An isoleucine on a β-strand sits at the centre of this binding site, with a helix bearing acidic side chains to one side and an arginine-bearing loop to another. The target is a GreA/GreB family elongation factor from Bdellovibrionota, possibly a single domain of it, and the design is a 91-residue helical minibinder.

Target sequence: MPNASALDKKKVIQHLISFLEEELRDLPKNDANLVQKQELESLLVMYRFLPARDHEPTDPIVPTSLVTLQIGSATTFAFIVPRGGGFITAVDGNPLQVLTPNSPLGEALLGRKTSDRVLVEIRGQKREYVIIASS

Starting binder: QQQQRQEEEQAREIQQRILQSIRRFMAKLKKMAGENEPLQQEVERAEQRMTQMADLLDAQPGEDPPPSPRRFMRLLKRMMRRLARRIRRAR

Modelled complex:
Amino acid sequence: MPNASALDKKKVIQHLISFLEEELRDLPKNDANLVQKQELESLLVMYRFLPARDHEPTDPIVPTSLVTLQIGSATTFAFIVPRGGGFITAVDGNPLQVLTPNSPLGEALLGRKTSDRVLVEIRGQKREYVIIASS
Amino acid sequence: QQQQRQEEEQAREIQQRILQSIRRFMAKLKKMAGENEPLQQEVERAEQRMTQMADLLDAQPGEDPPPSPRRFMRLLKRMMRRLARRIRRAR
Repeated sequence: MPNASALDKKKVIQHLISFLEEELRDLPKNDANLVQKQELESLLVMYRFLPARDHEPTDPIVPTSLVTLQIGSATTFAFIVPRGGGFITAVDGNPLQVLTPNSPLGEALLGRKTSDRVLVEIRGQKREYVIIASS
Repeated sequence: QQQQRQEEEQAREIQQRILQSIRRFMAKLKKMAGENEPLQQEVERAEQRMTQMADLLDAQPGEDPPPSPRRFMRLLKRMMRRLARRIRRAR
């Protein structure tokens, strides 16, 4: 019963695969888009082979972790991937951002655990996130 | 120094245009939904979701590659078209 607040990692990965398939389908087929096409195809391969297995709640955050974050009164979700971040979407009505370890928030989350507080400076403002859950 | 301020101003302007586009489109859908309360609530939830997503775009600097406003707008347009179809079928 408490799983109603948790976002399903398998559903997240499938959603992102579908999102990238639509991006690839909609990409005009010409030489100017060849590099972008190859990048999308490479990302699709990565997502299709990502482990969908949930980590334990006490495990440190690593690539493939699905993280529930609280900032102020808001809850948001982050999915950590080895590469190809910068996606923003919604799964089951829950906004989700895809991060790599190279972004300020992604870097700050790596190695952290549930209940940790993470302070990140974005555009000159400090933001404090609390890690509510990870899987 | 000047470059960083220009990039921040440009990003903020893009986010504001996206938010404005969301508000305008949702206002049209609210008119289309009329007095159908379930449809009104569906439009409100969609607007909240899309606004939250636009706020995430502003909060995600430093990704490499950085978030693409074009890709984000394509996603939003897809979501908006899907919602519009649902409203038309249900009203």

Binding verdicts here rest on predicted interfaces, so structures and outcomes alike are computed, not measured.

That isoleucine is the target's I88. The binder's second helix lies against it, the following loop reaches target T100 and S103, and the third helix offers arginines to target E22, E23 and D26. All edits are to the binder.

## Variant 1: Q52->A + L57->M + F72->L

Binder Q52 rests on target P95, while L57 and F72 both touch target I88. Benchmarked against the starting design, this variant ranks lower for predicted binding. It cannot be placed reliably on the target, so contacts do not explain the loss. The edits are dropped.

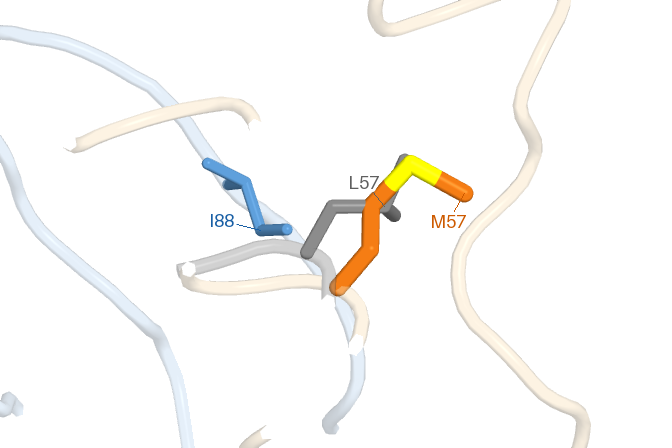
L57->M beside target I88, with the old side chain gray, the new one orange and the target's residues blue. Dashes in these pictures mark polar contacts in a single prediction; the text goes by what most predictions agree on, which may be fewer bonds.

## Variant 2: Q52->R + M53->I + L56->F + F72->V

Binder Q52 and F72 change again, along with M53, which touches target I88 and T89, and L56, which touches target I88 and Q97. Modelled binding is judged far worse, and no dependable pose emerges. Reshaping so many side chains may spoil the fit around I88. The starting design stays.

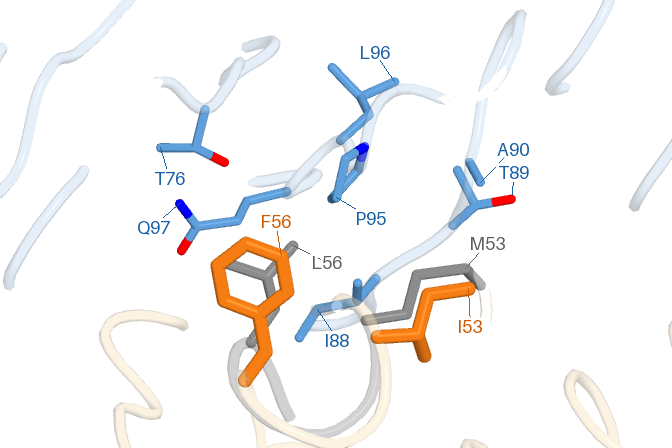
L56->F and M53->I, with target residues including I88, T89, P95 and Q97.

## Variant 3: R49->T + D58->W + Q60->V

Binder R49 lies against target A90 and G93, D58 makes a backbone hydrogen bond to target R123, and Q60 touches target I88. With these edits, the binder's hold is predicted to tighten, making this the best design so far.

T49 hydrogen-bonds to the backbone of target G93, W58 leans on target R123, and V60 meets target I88 and Q97. Threonine's short, hydroxyl-bearing side chain plausibly suits an exposed loop backbone, but no edit can be credited alone.

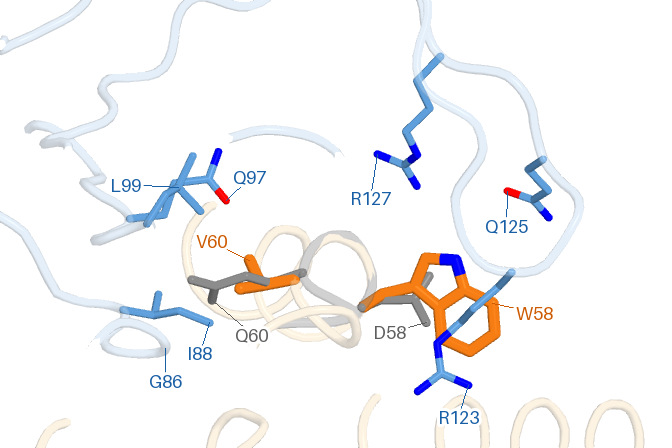
Q60->V and D58->W, with target residues including I88, Q97 and R123.

## Variant 4: M53->S + L57->M + W58->Q + R71->L

Binder M53 now covers target I88, T89, A90 and P95, while L57 touches target I88 and W58 target R123. Binder R71 lies along target F19 and F87 and forms a salt bridge with E23. The variant shows a large loss in predicted affinity and is set aside. With no trustworthy pose, the cause stays open.

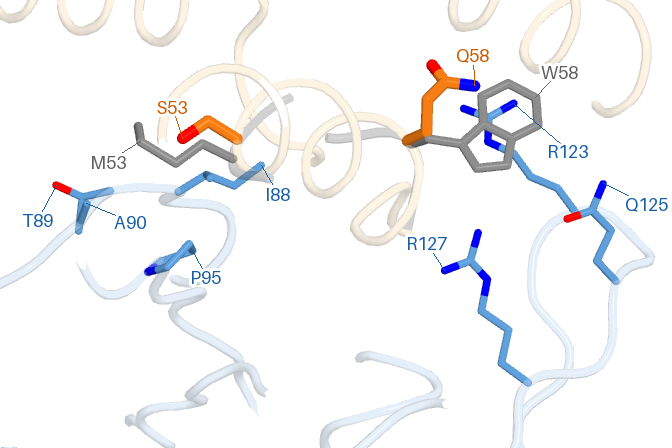
M53->S and W58->Q near target I88, P95 and R123, with the variant laid onto the earlier design's pose.

## Variant 5: M53->A

This edit trims the binder methionine spanning target I88, T89, A90 and P95 to a methyl group. Computed binding appears greatly diminished, and the binder finds no clear placement. Alanine is probably too short to cover this largely nonpolar patch, so M53 stays.

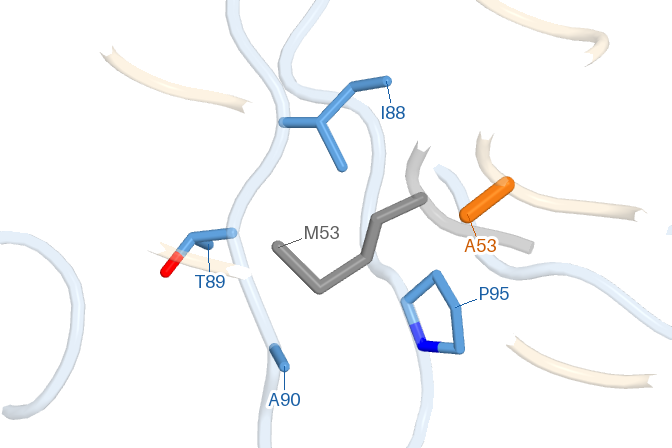
M53->A with target I88, T89, A90 and P95.

## Variant 6: V60->Q

Binder V60, which touches target I88 and Q97, returns to its original glutamine. The prediction is a better binder, and it becomes the best design so far.

Q60 contacts target I88 and L99 and hydrogen-bonds to the backbone of V98, something valine's side chain cannot do. That may explain the gain, and it suggests variant 3 owed its advance to one or both of its other edits.

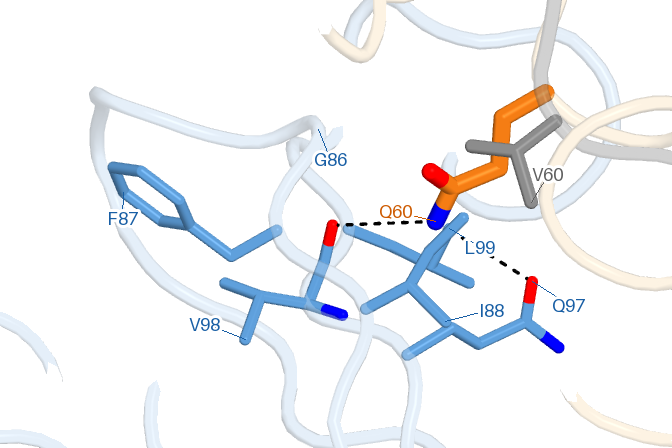
V60->Q with target residues including I88, Q97, V98 and L99.

## Variant 7: A59->M + E63->P

Binder A59 only grazes target I122, R127 and Y129. Binder E63 nestles against target G85, G86 and L99 and hydrogen-bonds to T100 and S103. Against the best design so far, the pair ranks lower for predicted binding and is not kept.

M59 reaches target I71, but P63 merely brushes target P104, and binder Q60 loses its bond to target V98. Losing glutamate's hydrogen bonds is the likely cost.

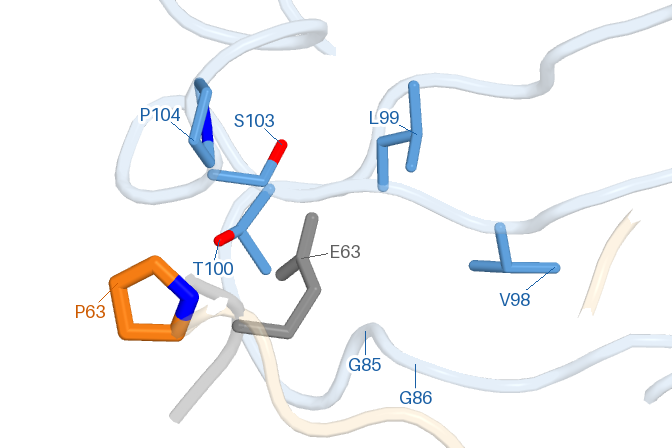
E63->P with target residues including T100, S103 and P104.

## Variant 8: E8->Q + A59->G + R82->Y

Binder E8 touches target R123, A59 sits at the rim of the interface, and R82 forms a salt bridge with target E22. Modelled binding is judged far worse, without a reliable pose, and the edits are discarded. Removing complementary charges could be responsible, as could a flexible glycine in a helix.

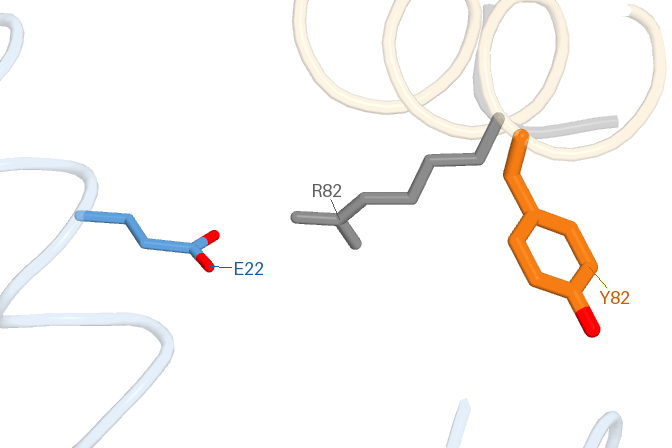
R82->Y beside target E22, with the variant laid onto the earlier design's pose.

## Variant 9: E7->D + L57->I + R71->Y + R74->W

Binder E7 skims target R123, L57 touches target I88, and R71 and R74 both pair with target E23. With these edits, the hold is expected to loosen sharply, so none is kept. The placement is uncertain, but aromatic rings cannot replace salt bridges, which may contribute.

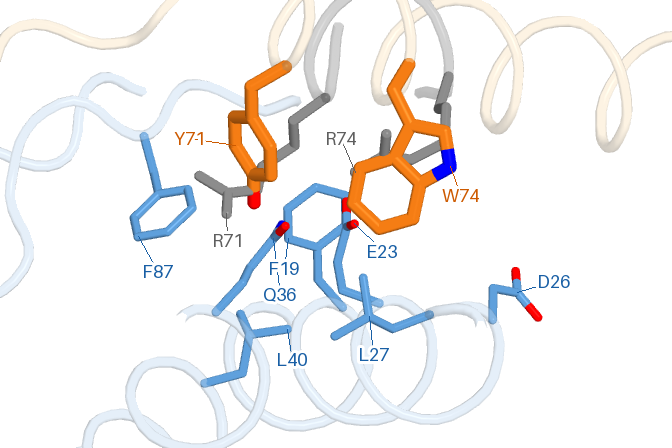
R71->Y and R74->W, with target residues including F19, E23, D26 and F87.

## Variant 10: E63->S + L75->M + M79->P

Binder E63 bonds to target T100 and S103, L75 contacts target F19 and T89, and M79 just reaches target A90. Predicted affinity falls steeply, and the variant is dropped.

S63 keeps only glancing contacts, M75 meets target F19 and F87, and P79 makes no lasting contact. Binder Q60 again loses its bond to target V98. Serine seems too short to stand in for glutamate, and proline may also distort the third helix.

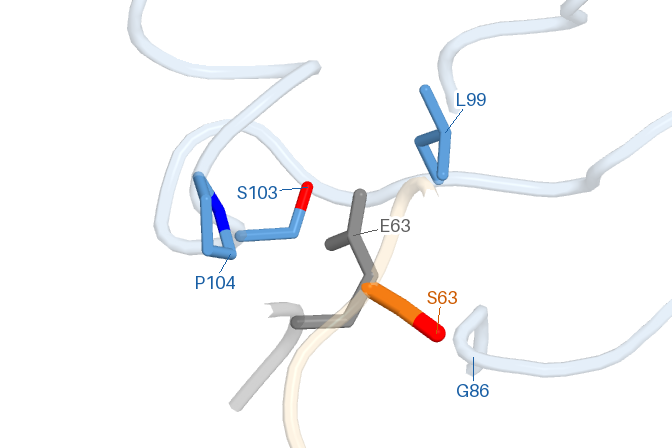
E63->S with target G86, L99, S103 and P104, the old binder laid onto the new pose.

## Variant 11: M53->Q

Glutamine offers roughly the reach of binder M53 over target I88, T89, A90 and P95, with a polar tip. Computed binding appears much weaker, with no convincing pose, and methionine stays. Taken with the alanine result, this suggests the position needs both length and nonpolar character.

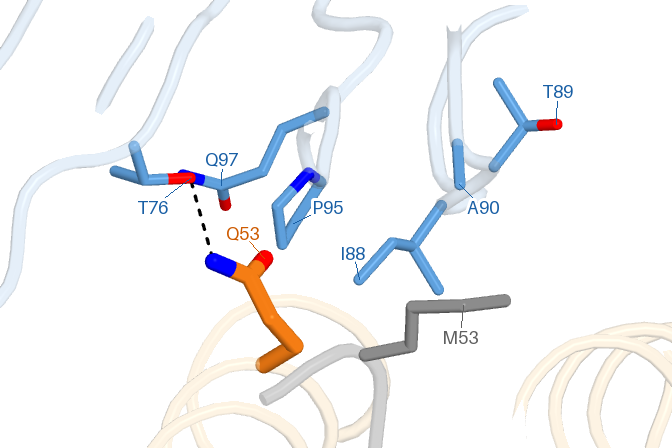
M53->Q with target residues including I88, T89, A90 and P95.

## Variant 12: W58->R + P61->D

Binder W58 rests on target R123 and makes a backbone hydrogen bond to it, while P61 touches target I122 and R123. This is predicted to be a better binder, and both edits carry forward.

R58 keeps the backbone bond, and D61 still touches target I122. Binder Q60 trades its bond to target V98 for a backbone bond to R123, which also gains a contact with binder Q4 and a salt bridge with binder E8. The benefit may come from this fuller enclosure of the target's arginine.

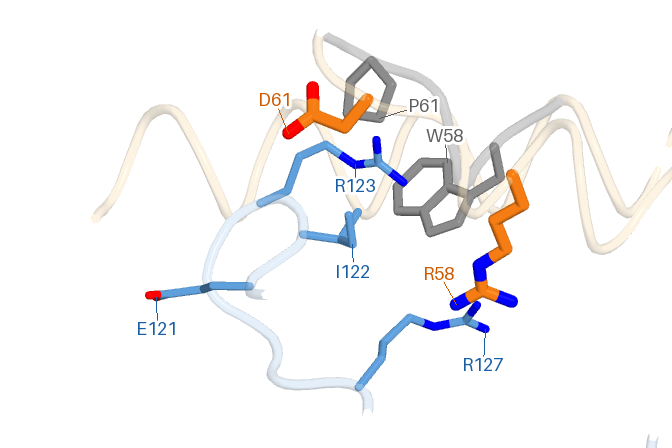
P61->D and W58->R, with target E121, I122, R123 and R127.

## Variant 13: A59->M

Binder A59, in faint contact with target I122, R123 and R127, now changes alone. The variant ranks about level with the best design so far for predicted binding and is not adopted.

M59 lies against target R127, but binder R58 also comes near that like charge, perhaps cancelling any benefit. The result points to E63->P as the likelier problem in variant 7.

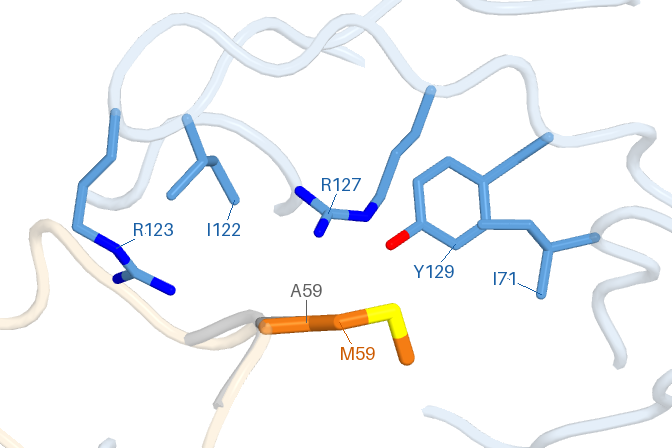
A59->M with target residues including I122, R123 and R127.

## Variant 14: M53->Q + L56->F

Here binder M53 touches target T89, A90 and P95, and L56 sits among target T76, I88, P95, L96 and Q97. Modelled binding is judged far worse, with no settled pose, and both edits are dropped. M53->Q was already costly alone, so this says little about phenylalanine.

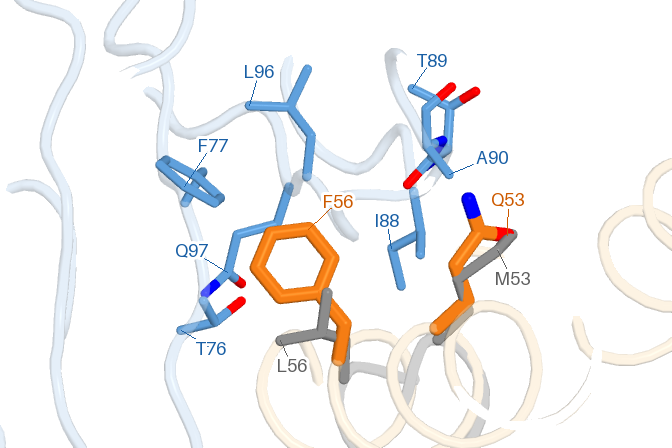
L56->F and M53->Q near target T76, I88, T89 and Q97, with the variant laid onto the earlier design's pose.

## Variant 15: S21->E + Q48->K + A59->M + R71->M

Binder S21 and Q48 make no consistent target contact, and A59 makes very little. Binder R71 pairs with target E23 and touches F87. With these edits the hold is predicted to tighten, and all four are kept.

E21 and K48 stay off the interface, M59 meets target R127, and M71 lies across target F19, E23 and F87. Since A59->M was neutral alone, methionine's fit against the two aromatic rings is an appealing explanation, though R71->M is never tested by itself.

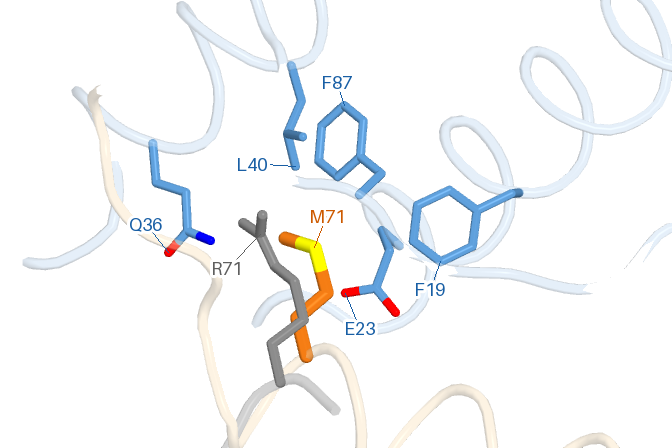
R71->M with target F19, E23, Q36, L40 and F87.

## Variant 16: L56->F + Q60->R + R78->E

Binder L56 contacts target T76, I88, P95 and Q97, and Q60 touches target G86 and makes a backbone bond to R123. Binder R78 forms salt bridges with target E22, E23 and D26. The variant shows a large loss in predicted affinity and is rejected.

F56 and R60 retain their predecessors' contacts, adding target L96 and I88 respectively, but E78 disengages. Placing a negative charge opposite an acidic patch is the most plausible cause.

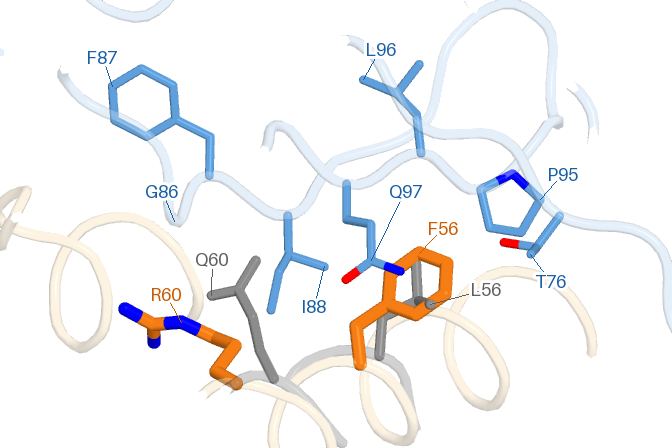
L56->F and Q60->R, with target residues including G86, I88, P95 and L96.

## Variant 17: L57->M

Binder L57, resting on target I88, becomes a more flexible side chain of similar size. Computed binding appears essentially unaffected, and leucine stays. M57 also touches target I88, suggesting either nonpolar residue can serve here.

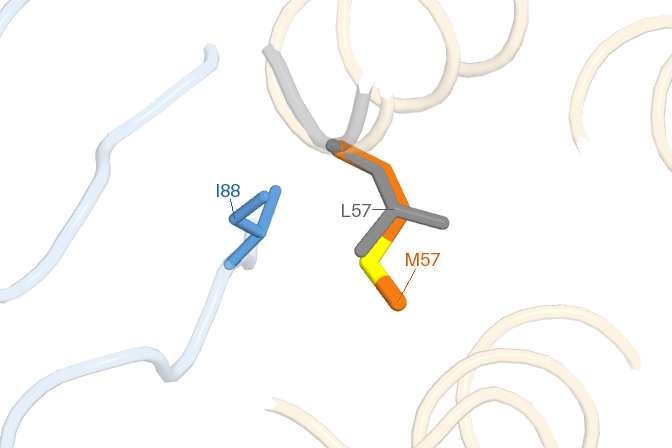
L57->M beside target I88.

## The resulting design

The overall best is variant 15, which has a confidently modelled interface and ranks far above the start for predicted binding. It carries S21->E + Q48->K + R49->T + D58->R + A59->M + P61->D + R71->M.

Final binder: QQQQRQEEEQAREIQQRILQEIRRFMAKLKKMAGENEPLQQEVERAEKTMTQMADLLRMQDGEDPPPSPRMFMRLLKRMMRRLARRIRRAR

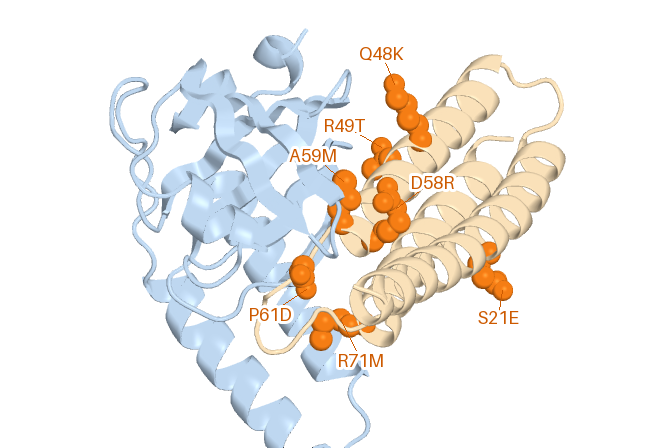
The final complex, with the target pale blue, the binder pale orange and side chains that differ from the start as orange spheres.

## What this target wants

The predictions favor a nonpolar centre over target I88 and its neighbours, supplied by binder M53, L56, L57 and F72. The evidence is clearest for methionine at 53, while 57 accepts leucine or methionine.

Around that centre, they favor hydrogen bonding: glutamine over valine at binder 60 and, judging from combined edits, glutamate at 63 for target T100 and S103 and threonine at 49 for target G93. The best models also surround target R123 with binder E8, R58 and Q60, lay binder M71 against target F19 and F87, and face the target's acidic helix with binder R74, R78 and R82.

The predictions argue against a small or polar residue at binder 53. Less certainly, because these edits came in groups, they disfavor replacing binder E63, removing or reversing the positive charges at 74, 78 and 82, and putting glycine or proline into the interface helices.